The binder covers a patch of a bacterial DUF985 domain-containing protein where a β-strand, the loop that precedes it and a short helical segment from later in the chain lie together. This surface mixes aromatic and aliphatic side chains with charged groups and exposed backbone. The binder is a helical minibinder of 71 residues. All structures and outcomes here are predictions, with no affinity measurement behind them.

Target sequence: MDKQAVINHLKLQRHPLEGGYFRRTYESEQDVSCIVGTRKLLTSIYYMLTDDSPIGFLHKNISDIMHYYHKGEAIKYTLVSPDGNLSEVVLGPEIENGQQLQLLVPGGYWKASSLCSGEFSLISEAVSPGFSYTDNQLATHEVIEQAYPEIKSQLNAYIK

Starting binder: NRKNEMIEDLREFLRDVFENPAYDRKDKKWTLKWAEEIIDKFKEKAGEVNPELLEKLERAYQKYKKEVESQ

Folding the sequences together gives this model.
Amino acid sequence: MDKQAVINHLKLQRHPLEGGYFRRTYESEQDVSCIVGTRKLLTSIYYMLTDDSPIGFLHKNISDIMHYYHKGEAIKYTLVSPDGNLSEVVLGPEIENGQQLQLLVPGGYWKASSLCSGEFSLISEAVSPGFSYTDNQLATHEVIEQAYPEIKSQLNAYIK
Amino acid sequence: NRKNEMIEDLREFLRDVFENPAYDRKDKKWTLKWAEEIIDKFKEKAGEVNPELLEKLERAYQKYKKEVESQ
């Protein structure tokens, strides 16, 4: 199944802020209290990187996010902990070669994603407490330079 | 600037969701919720964005919100 067929079957739309394609798949009706106030218990999306939109640009959220690989090429996650530790994890089908099928990105981490090769990579994200754009911070060069000057050069490609 | 481009992209995204019959009422409700959250965030930084663009986005949001509520 090619890129366009996946986009059409899953009704994915270009993400207006972070890049890639996505669609909301679930939002709990139950509320929970958390440090930022009230949120839904759980939200989830499909998320897809493609050759025409190969970067999920660097951003930070408050909630924990579980990522689940589904289909396509490998996808690389570039992560920065609150302490400034840079790490990379590759999600994909080659588990015998160290690719992972799941990844937890804890709240407070900066995260970017990039398509390793080919036409597309499809994953899901589950967020708990549920996602709100009021909790999201898209990286800027100024913010990252001030916070993490020693690794800024390694992040430049992921800052829009 | 970058934030003004995001405002335009969000307005276009709203239009695409509401004008494409493939998206159902639930898709539209979720899109309105996300737009509201993003608009609120831009209002907190109103001095950093073009006020005419933000106003256009908010008018589009209110138009589509009324369409969903009248269903």
């Amino acid at each position: 199944m090619d890129k366009q067929a996946v986009i059409n079957h899953l009704k994915l739309q270009r993400h207006p802020l972070e890049g890639g394609y996505f669609r909301r798949t679930y939002e709990s009706e139950q509320d929970v209290s958390c440090i930022v106030g009230t949120r839904k218990l759980l939200t989830s999306i499909y998320y897809m990187l493609t050759d025409d939109s190969p970067i999920g640009f660097l951003h930070k959220n408050i909630s924990d996010i579980m990522h689940y690989y589904h289909k396509g090429e490998a996808i690389k996650y570039t992560l920065v902990s609150p302490d400034g530790n840079l790490s990379e994890v590759v999600l994909g089908p080659e588990i015998e070669n160290g690719q992972q099928l799941q990844l937890l990105v804890p709240g407070g981490y900066w995260k970017a994603s990039s398509l390793c090769s080919g036409e597309f990579s499809l994953i899901s994200e589950a967020v708990s407490p549920g996602f709100s754009y009021t909790d999201n911070q898209l990286a800027t060069h100024e913010v990252i330079e001030q916070a993490y000057p020693e690794i800024k050069s390694q992040l430049n490609a992921y800052i829009k | 600037n970058r934030k003004n481009e995001m405002i335009e992209d969000l307005r276009e995204f709203l239009r695409d969701v509401f004008e494409n019959p493939a998206y159902d009422r639930k898709d539209k409700k979720w899109t309105l919720k996300w737009a509201e959250e993003i608009i609120d965030k831009f209002k907190e930084k109103a001095g950093e964005v073009n006020p005419e663009l933000l106003e256009k986005l908010e008018r589009a949001y209110q138009k589509y919100k009324k369409e969903v509520e009248s269903q």

In the starting model, binder helix 1 lies along target Q13, P16 and L17, and the following loop reaches target K11. Helix 2 spans the target strand from F22 to E27 and the segment around Y133. Each variant is made from, and compared with, the current lead, which is initially the starting design. Substitutions always refer to the binder.

The first variant combines L10F, A22W and W30E, and predicted affinity falls sharply. In the lead, binder L10 only grazes target P16, the loop residue A22 makes a backbone hydrogen bond to target K11, and W30 in helix 2 lies across target R24, T25, Y26 and E27. The variant has no reliable bound arrangement. Added bulk and the exchange of a broad ring for a charge are both plausible causes, but their effects cannot be separated here.

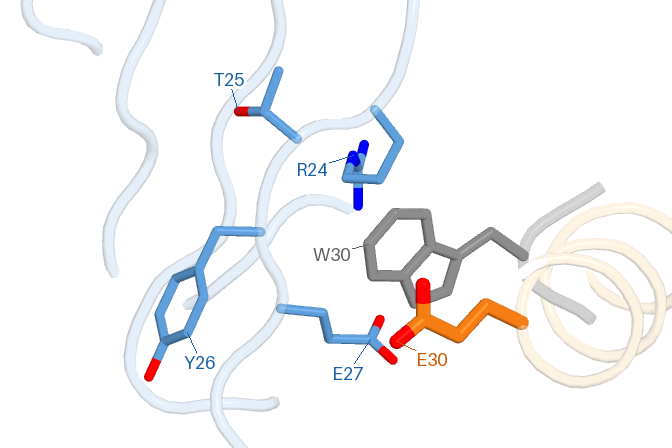
W30E beside target R24, T25, Y26 and E27, with the variant laid onto the earlier design's pose, the old side chain in gray, the new one in orange and target residues in blue. Only one of the repeated predictions is pictured each time, with dashes for its possible hydrogen bonds; only those that persist from model to model count as bonds in the text.

W30D on its own brings a large fall in predicted affinity. The binder can no longer be placed with confidence. Aspartate is far too short to cover the target strand from R24 to E27 as the indole does, and it would bring a negative charge near target E27, so lost packing and repulsion may both contribute.

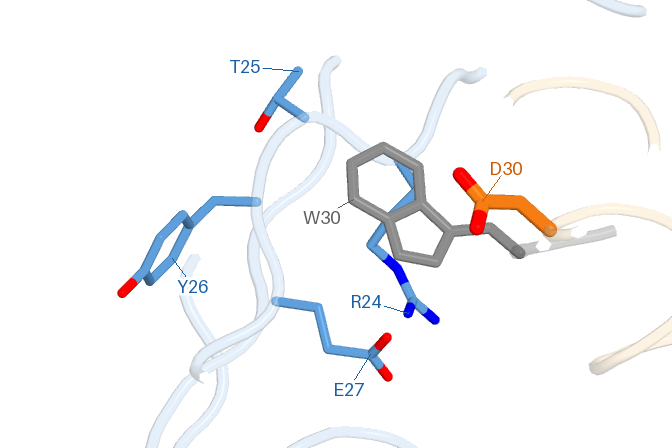
W30D with target R24, T25, Y26 and E27.

With E37T, in helix 2, predicted affinity falls steeply. The original glutamate rests against target S132 and forms a hydrogen bond to the backbone of target Y133, whereas the variant yields no dependable complex. Threonine probably cannot reach that backbone, and its β-branched side chain is also less suited to a helix.

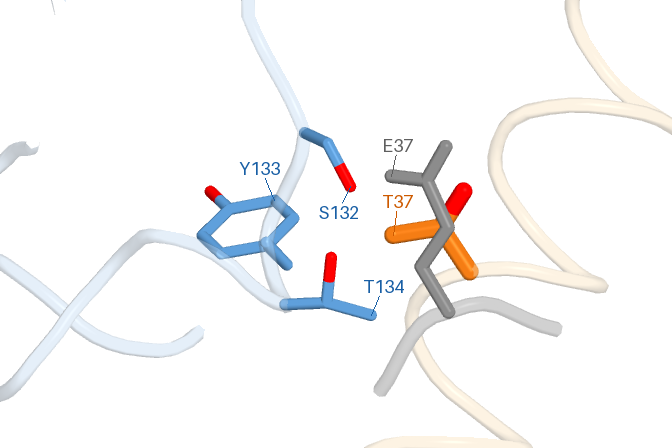
E37T laid onto the earlier design's pose, near target S132, Y133 and T134.

Predicted affinity also falls far with M6Y. This methionine in helix 1 fits against target L17 and L138, and with tyrosine in its place the binding mode becomes uncertain. A flexible, nonpolar chain can adapt to the leucines in a way that a rigid ring with a polar tip may not.

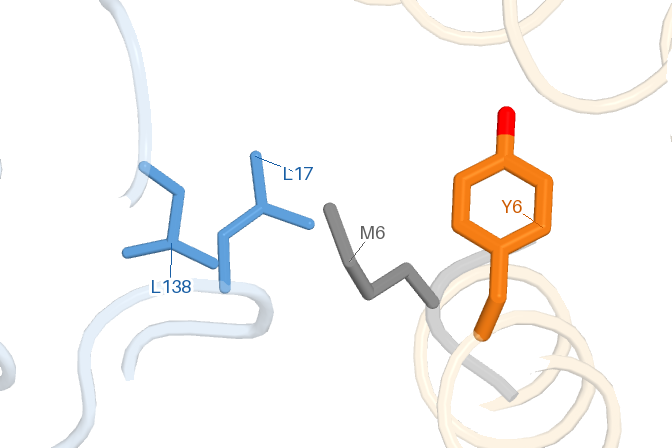
M6Y superimposed on the earlier design's pose, with target L17 and L138.

D9L, a turn further along helix 1, produces a large fall in predicted affinity. Binder D9 touches target P16, and no trustworthy placement emerges for the leucine variant. The contacts do not explain this result, since leucine would ordinarily be a reasonable neighbour for proline.

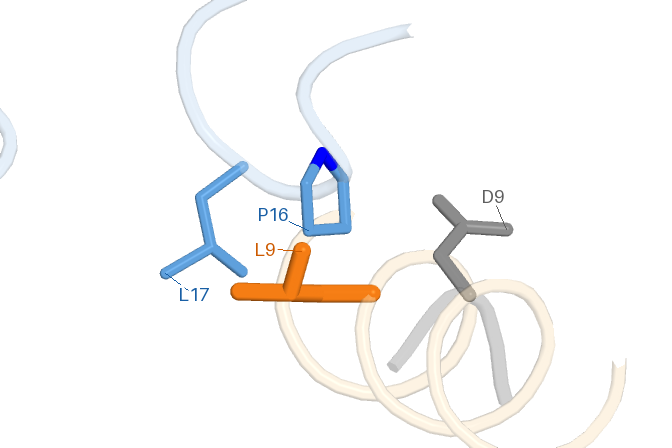
D9L laid onto the earlier design's pose, beside target P16 and L17.

The next variant carries M6V, and its predicted affinity falls sharply. No well-defined complex replaces the one in which methionine meets target L17 and L138. Valine is nonpolar but short and branched. Taken with the tyrosine result, this suggests that the site needs reach and flexibility as well as hydrophobicity.

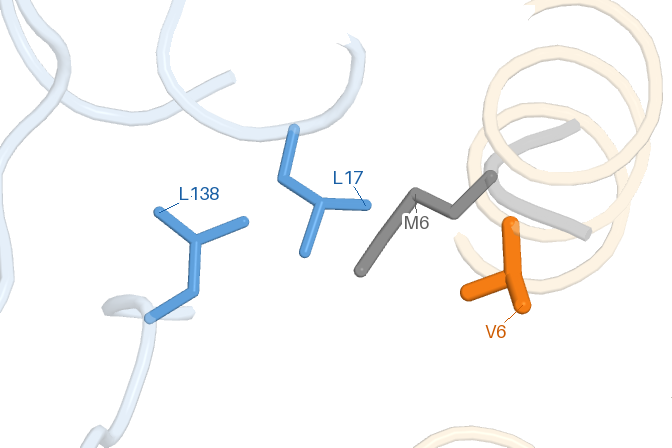
M6V on the earlier design's pose, with target L17 and L138.

For W30Y, predicted affinity falls by a wide margin. Tyrosine keeps an aromatic ring where tryptophan covered target R24 to E27, yet the variant cannot be positioned reliably. Aromatic character alone appears insufficient, and the size and shape of the fused indole ring probably matter.

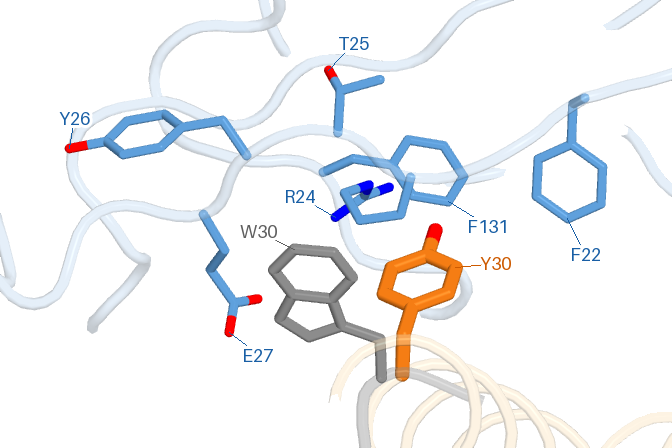
W30Y laid onto the earlier design's pose, among target F22, R24, T25, Y26, E27 and F131.

F13Y, E37Q and K66R are introduced together, and predicted affinity rises. In helix 1, Y13 sits against target Q13, P16 and F22, as phenylalanine did. Binder Q37 keeps the contact with target S132 and the hydrogen bond to the Y133 backbone, consistent with glutamine preserving a reach that threonine lacks. Position 66, in helix 3, has no persistent target contact before or after. The unchanged contacts do not explain the gain, and no single substitution can be credited. All three are carried forward in the new lead.

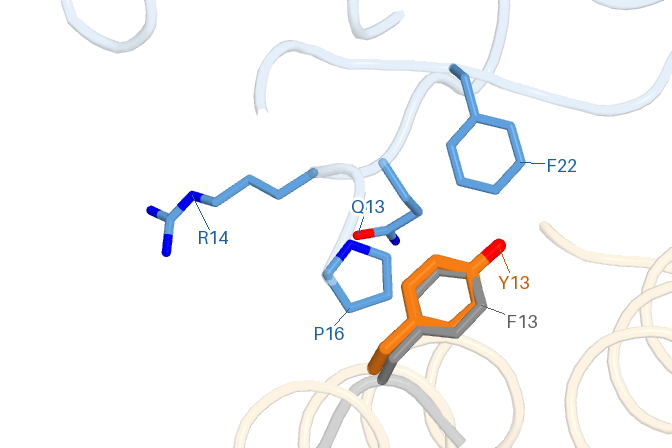
F13Y with target Q13, R14, P16 and F22.

When Y13H is made in this lead, predicted affinity falls steeply. Histidine still touches target Q13 and P16, and it adds hydrogen bonds to target Q13 and the backbone of R14, but it no longer contacts target F22. Binder Y23 also loses its hydrogen bonds to target Q13 and the K11 backbone. The new polar bonds apparently fail to offset these losses, which suggests that position 13 is better served by a larger, less polar ring.

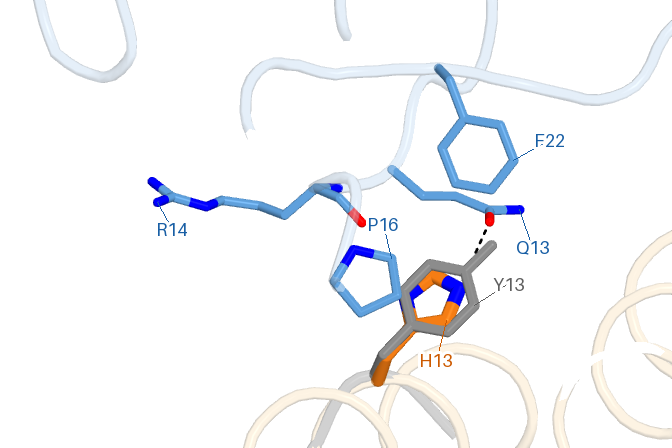
Y13H with target Q13, R14, P16 and F22.

Predicted affinity rises with Y23L, in the loop between helices 1 and 2. Leucine gives up the tyrosine's hydrogen bonds to target K11 and Q13 but stays in contact with both residues, and binder A22 now settles against K11. A close nonpolar fit may be worth more here than exposed hydrogen bonds, for which water competes. The result also makes lost F22 packing the likelier problem in Y13H. This variant becomes the current lead.

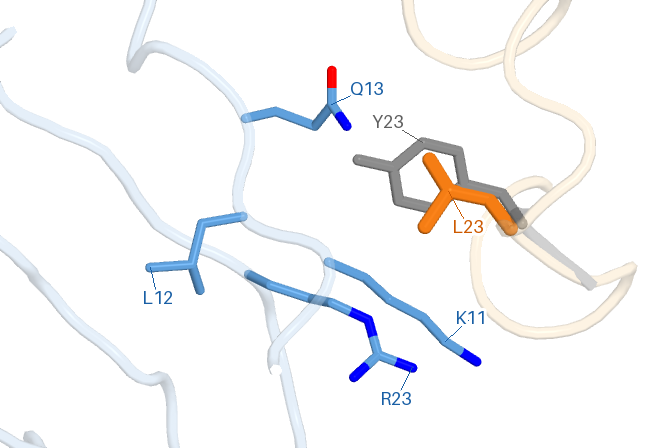
Y23L near target K11, L12, Q13 and R23.

L23A shortens the same side chain, and predicted affinity falls a long way. Leucine leans on target K11 and Q13, while alanine makes no lasting contact with the target. Across tyrosine, leucine and alanine, the likely requirement is enough length to reach the methylene groups of those target side chains.

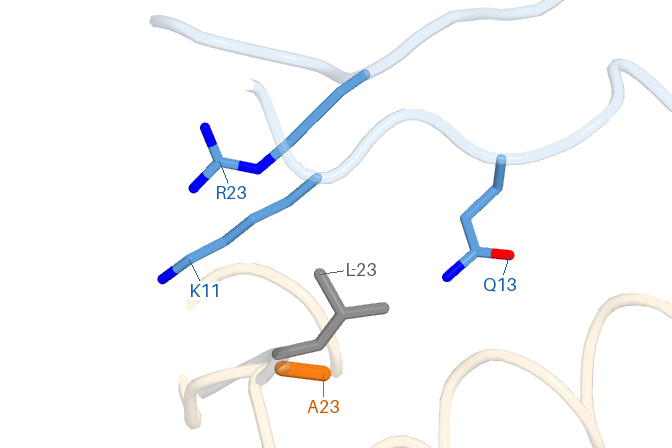
L23A near target K11, Q13 and R23.

E8A leaves predicted affinity essentially unchanged. Neither glutamate nor alanine at this helix 1 position engages the target steadily, which fits the neutral outcome. Binder R2 picks up a contact with target L138 without evident benefit, and the lead retains E8.

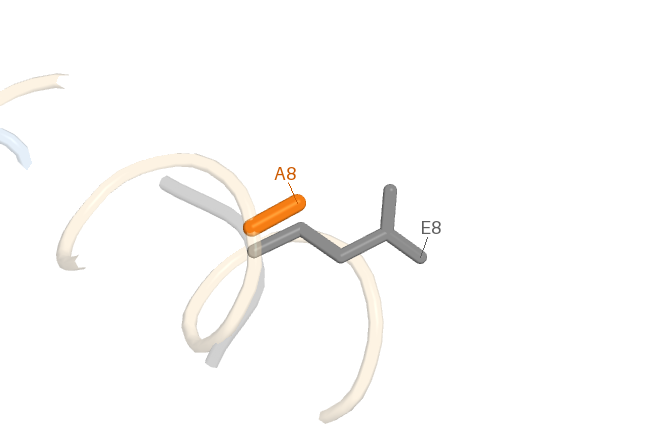
E8A, with no target residue close enough to be drawn.

With D9S, predicted affinity stays about level. Serine touches target P16 just as aspartate does, so the negative charge seems dispensable. Given the leucine result in the starting design, position 9 may prefer a small or polar side chain. The substitution is not carried forward.

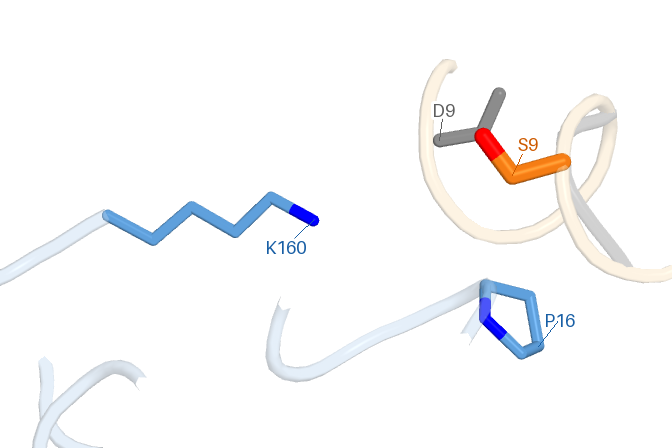
D9S with target P16 and K160.

K33H, in helix 2, makes predicted affinity fall. Lysine forms a salt bridge with target E27, and histidine replaces it with a hydrogen bond while resting against target E27 and K40. Histidine is mostly uncharged at neutral pH, so the added packing probably does not repay the loss of the charge pair.

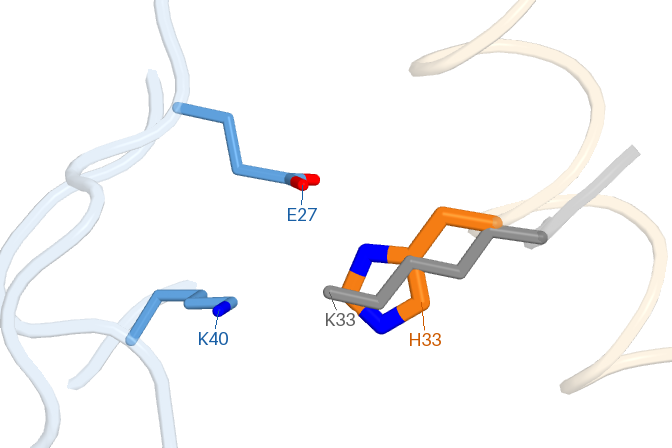
K33H with target E27 and K40.

Predicted affinity falls with L10M as well. Leucine in helix 1 only brushes target P16, and methionine has no stable target contact, but the surrounding interface shifts. Binder M6 loses target L138, binder Y13 loses target Q13 and binder A22 loses its packing against target K11, although binder W34 gains target Y133. L10 may therefore help to position its neighbours despite having little direct contact.

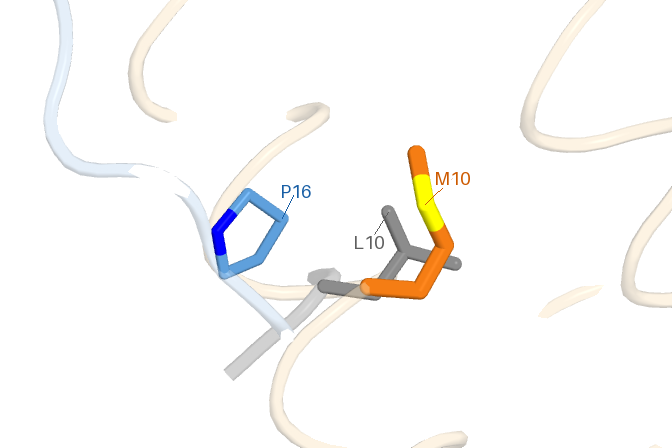
L10M beside target P16.

A variant combining R2V, W30F and Q37M shows a large fall in predicted affinity. At the start of helix 1, R2 lies against target K160 and hydrogen-bonds to its backbone, whereas valine hardly reaches it. Binder F30 keeps target R24 and E27 but loses T25, Y26 and the hydrogen bond that tryptophan makes to E27 in this lead. Binder M37 contacts target S132 and Y133 without glutamine's bond to the backbone, and binder W34 loses target F131. Each substitution removes an interaction, so none can be held solely responsible.

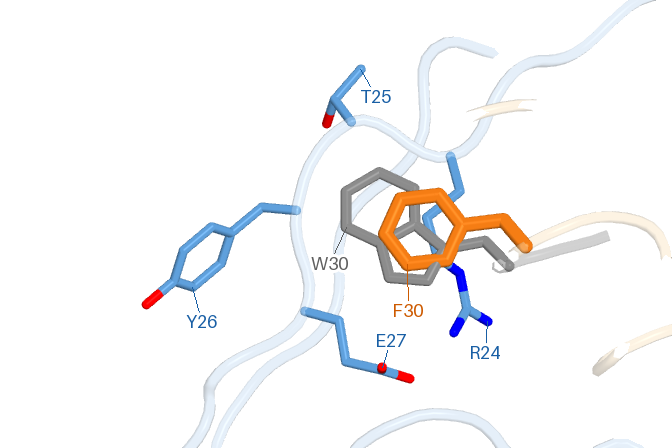
W30F with target R24, T25, Y26 and E27.

W30S is tested alone, and predicted affinity falls sharply. The tryptophan covers target R24 to E27 and hydrogen-bonds to E27, while the serine variant has no convincing bound model. Because serine is uncharged, repulsion cannot be the whole explanation at this position. Loss of the broad indole surface fits every replacement tried.

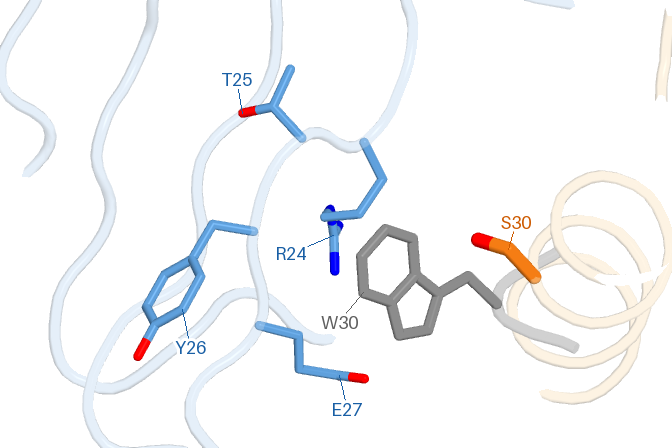
W30S with target R24, T25, Y26 and E27.

With W34F, a turn further along helix 2, predicted affinity rises. Phenylalanine keeps the contacts that tryptophan makes in the current lead, with target H15, P16, F22 and F131, and adds target Y133. Binder L10 now meets target P16, while binder D9 loses that contact. The smaller ring may sit more snugly among these target rings and let helix 1 adjust. The substitution is kept.

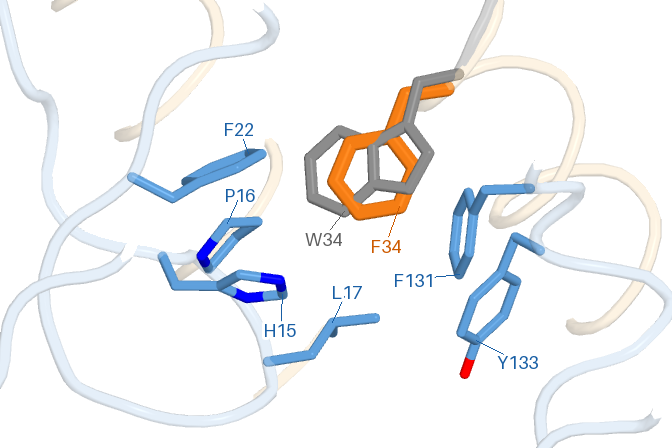
W34F among target H15, P16, L17, F22, F131 and Y133.

The best design overall carries F13Y, Y23L, W34F, E37Q and K66R. Its predicted affinity is far above that of the starting design, and its interface is modelled with confidence.

Final binder: NRKNEMIEDLREYLRDVFENPALDRKDKKWTLKFAEQIIDKFKEKAGEVNPELLEKLERAYQKYKREVESQ

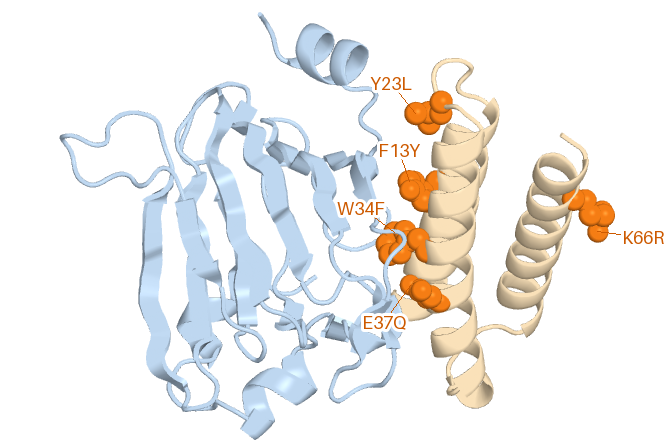
The whole final complex, with the target in pale blue, the binder in pale orange and the side chains that differ from the start as orange spheres.

For this target, the predictions favor aromatic side chains matched in size to their sites. Binder position 30 calls for tryptophan across target R24 to E27, position 34 does better with phenylalanine among target H15, P16, F22, F131 and Y133, and position 13 suits tyrosine or phenylalanine reaching target F22. Around these, the models favor methionine at 6 against target L17 and L138, leucine at 10 beside target P16, and leucine at 23 against target K11 and Q13. The preferred polar residues are lysine at 33, paired with target E27, and glutamine or glutamate at 37, long enough to bond to the target Y133 backbone.

The final model also has binder D27 paired with target R23, binder K41 bonded to the backbone of target Y133 and N136, and binder I38 against target L17 and Y133, although these positions were not varied. The predictions argue against replacing binder W30, shortening the side chains at 23 or 37, placing histidine at 13 or 33, putting a ring or a short branched residue at 6, and using leucine at 9 or methionine at 10. They give little reason to trade established packing or a salt bridge for an extra hydrogen bond.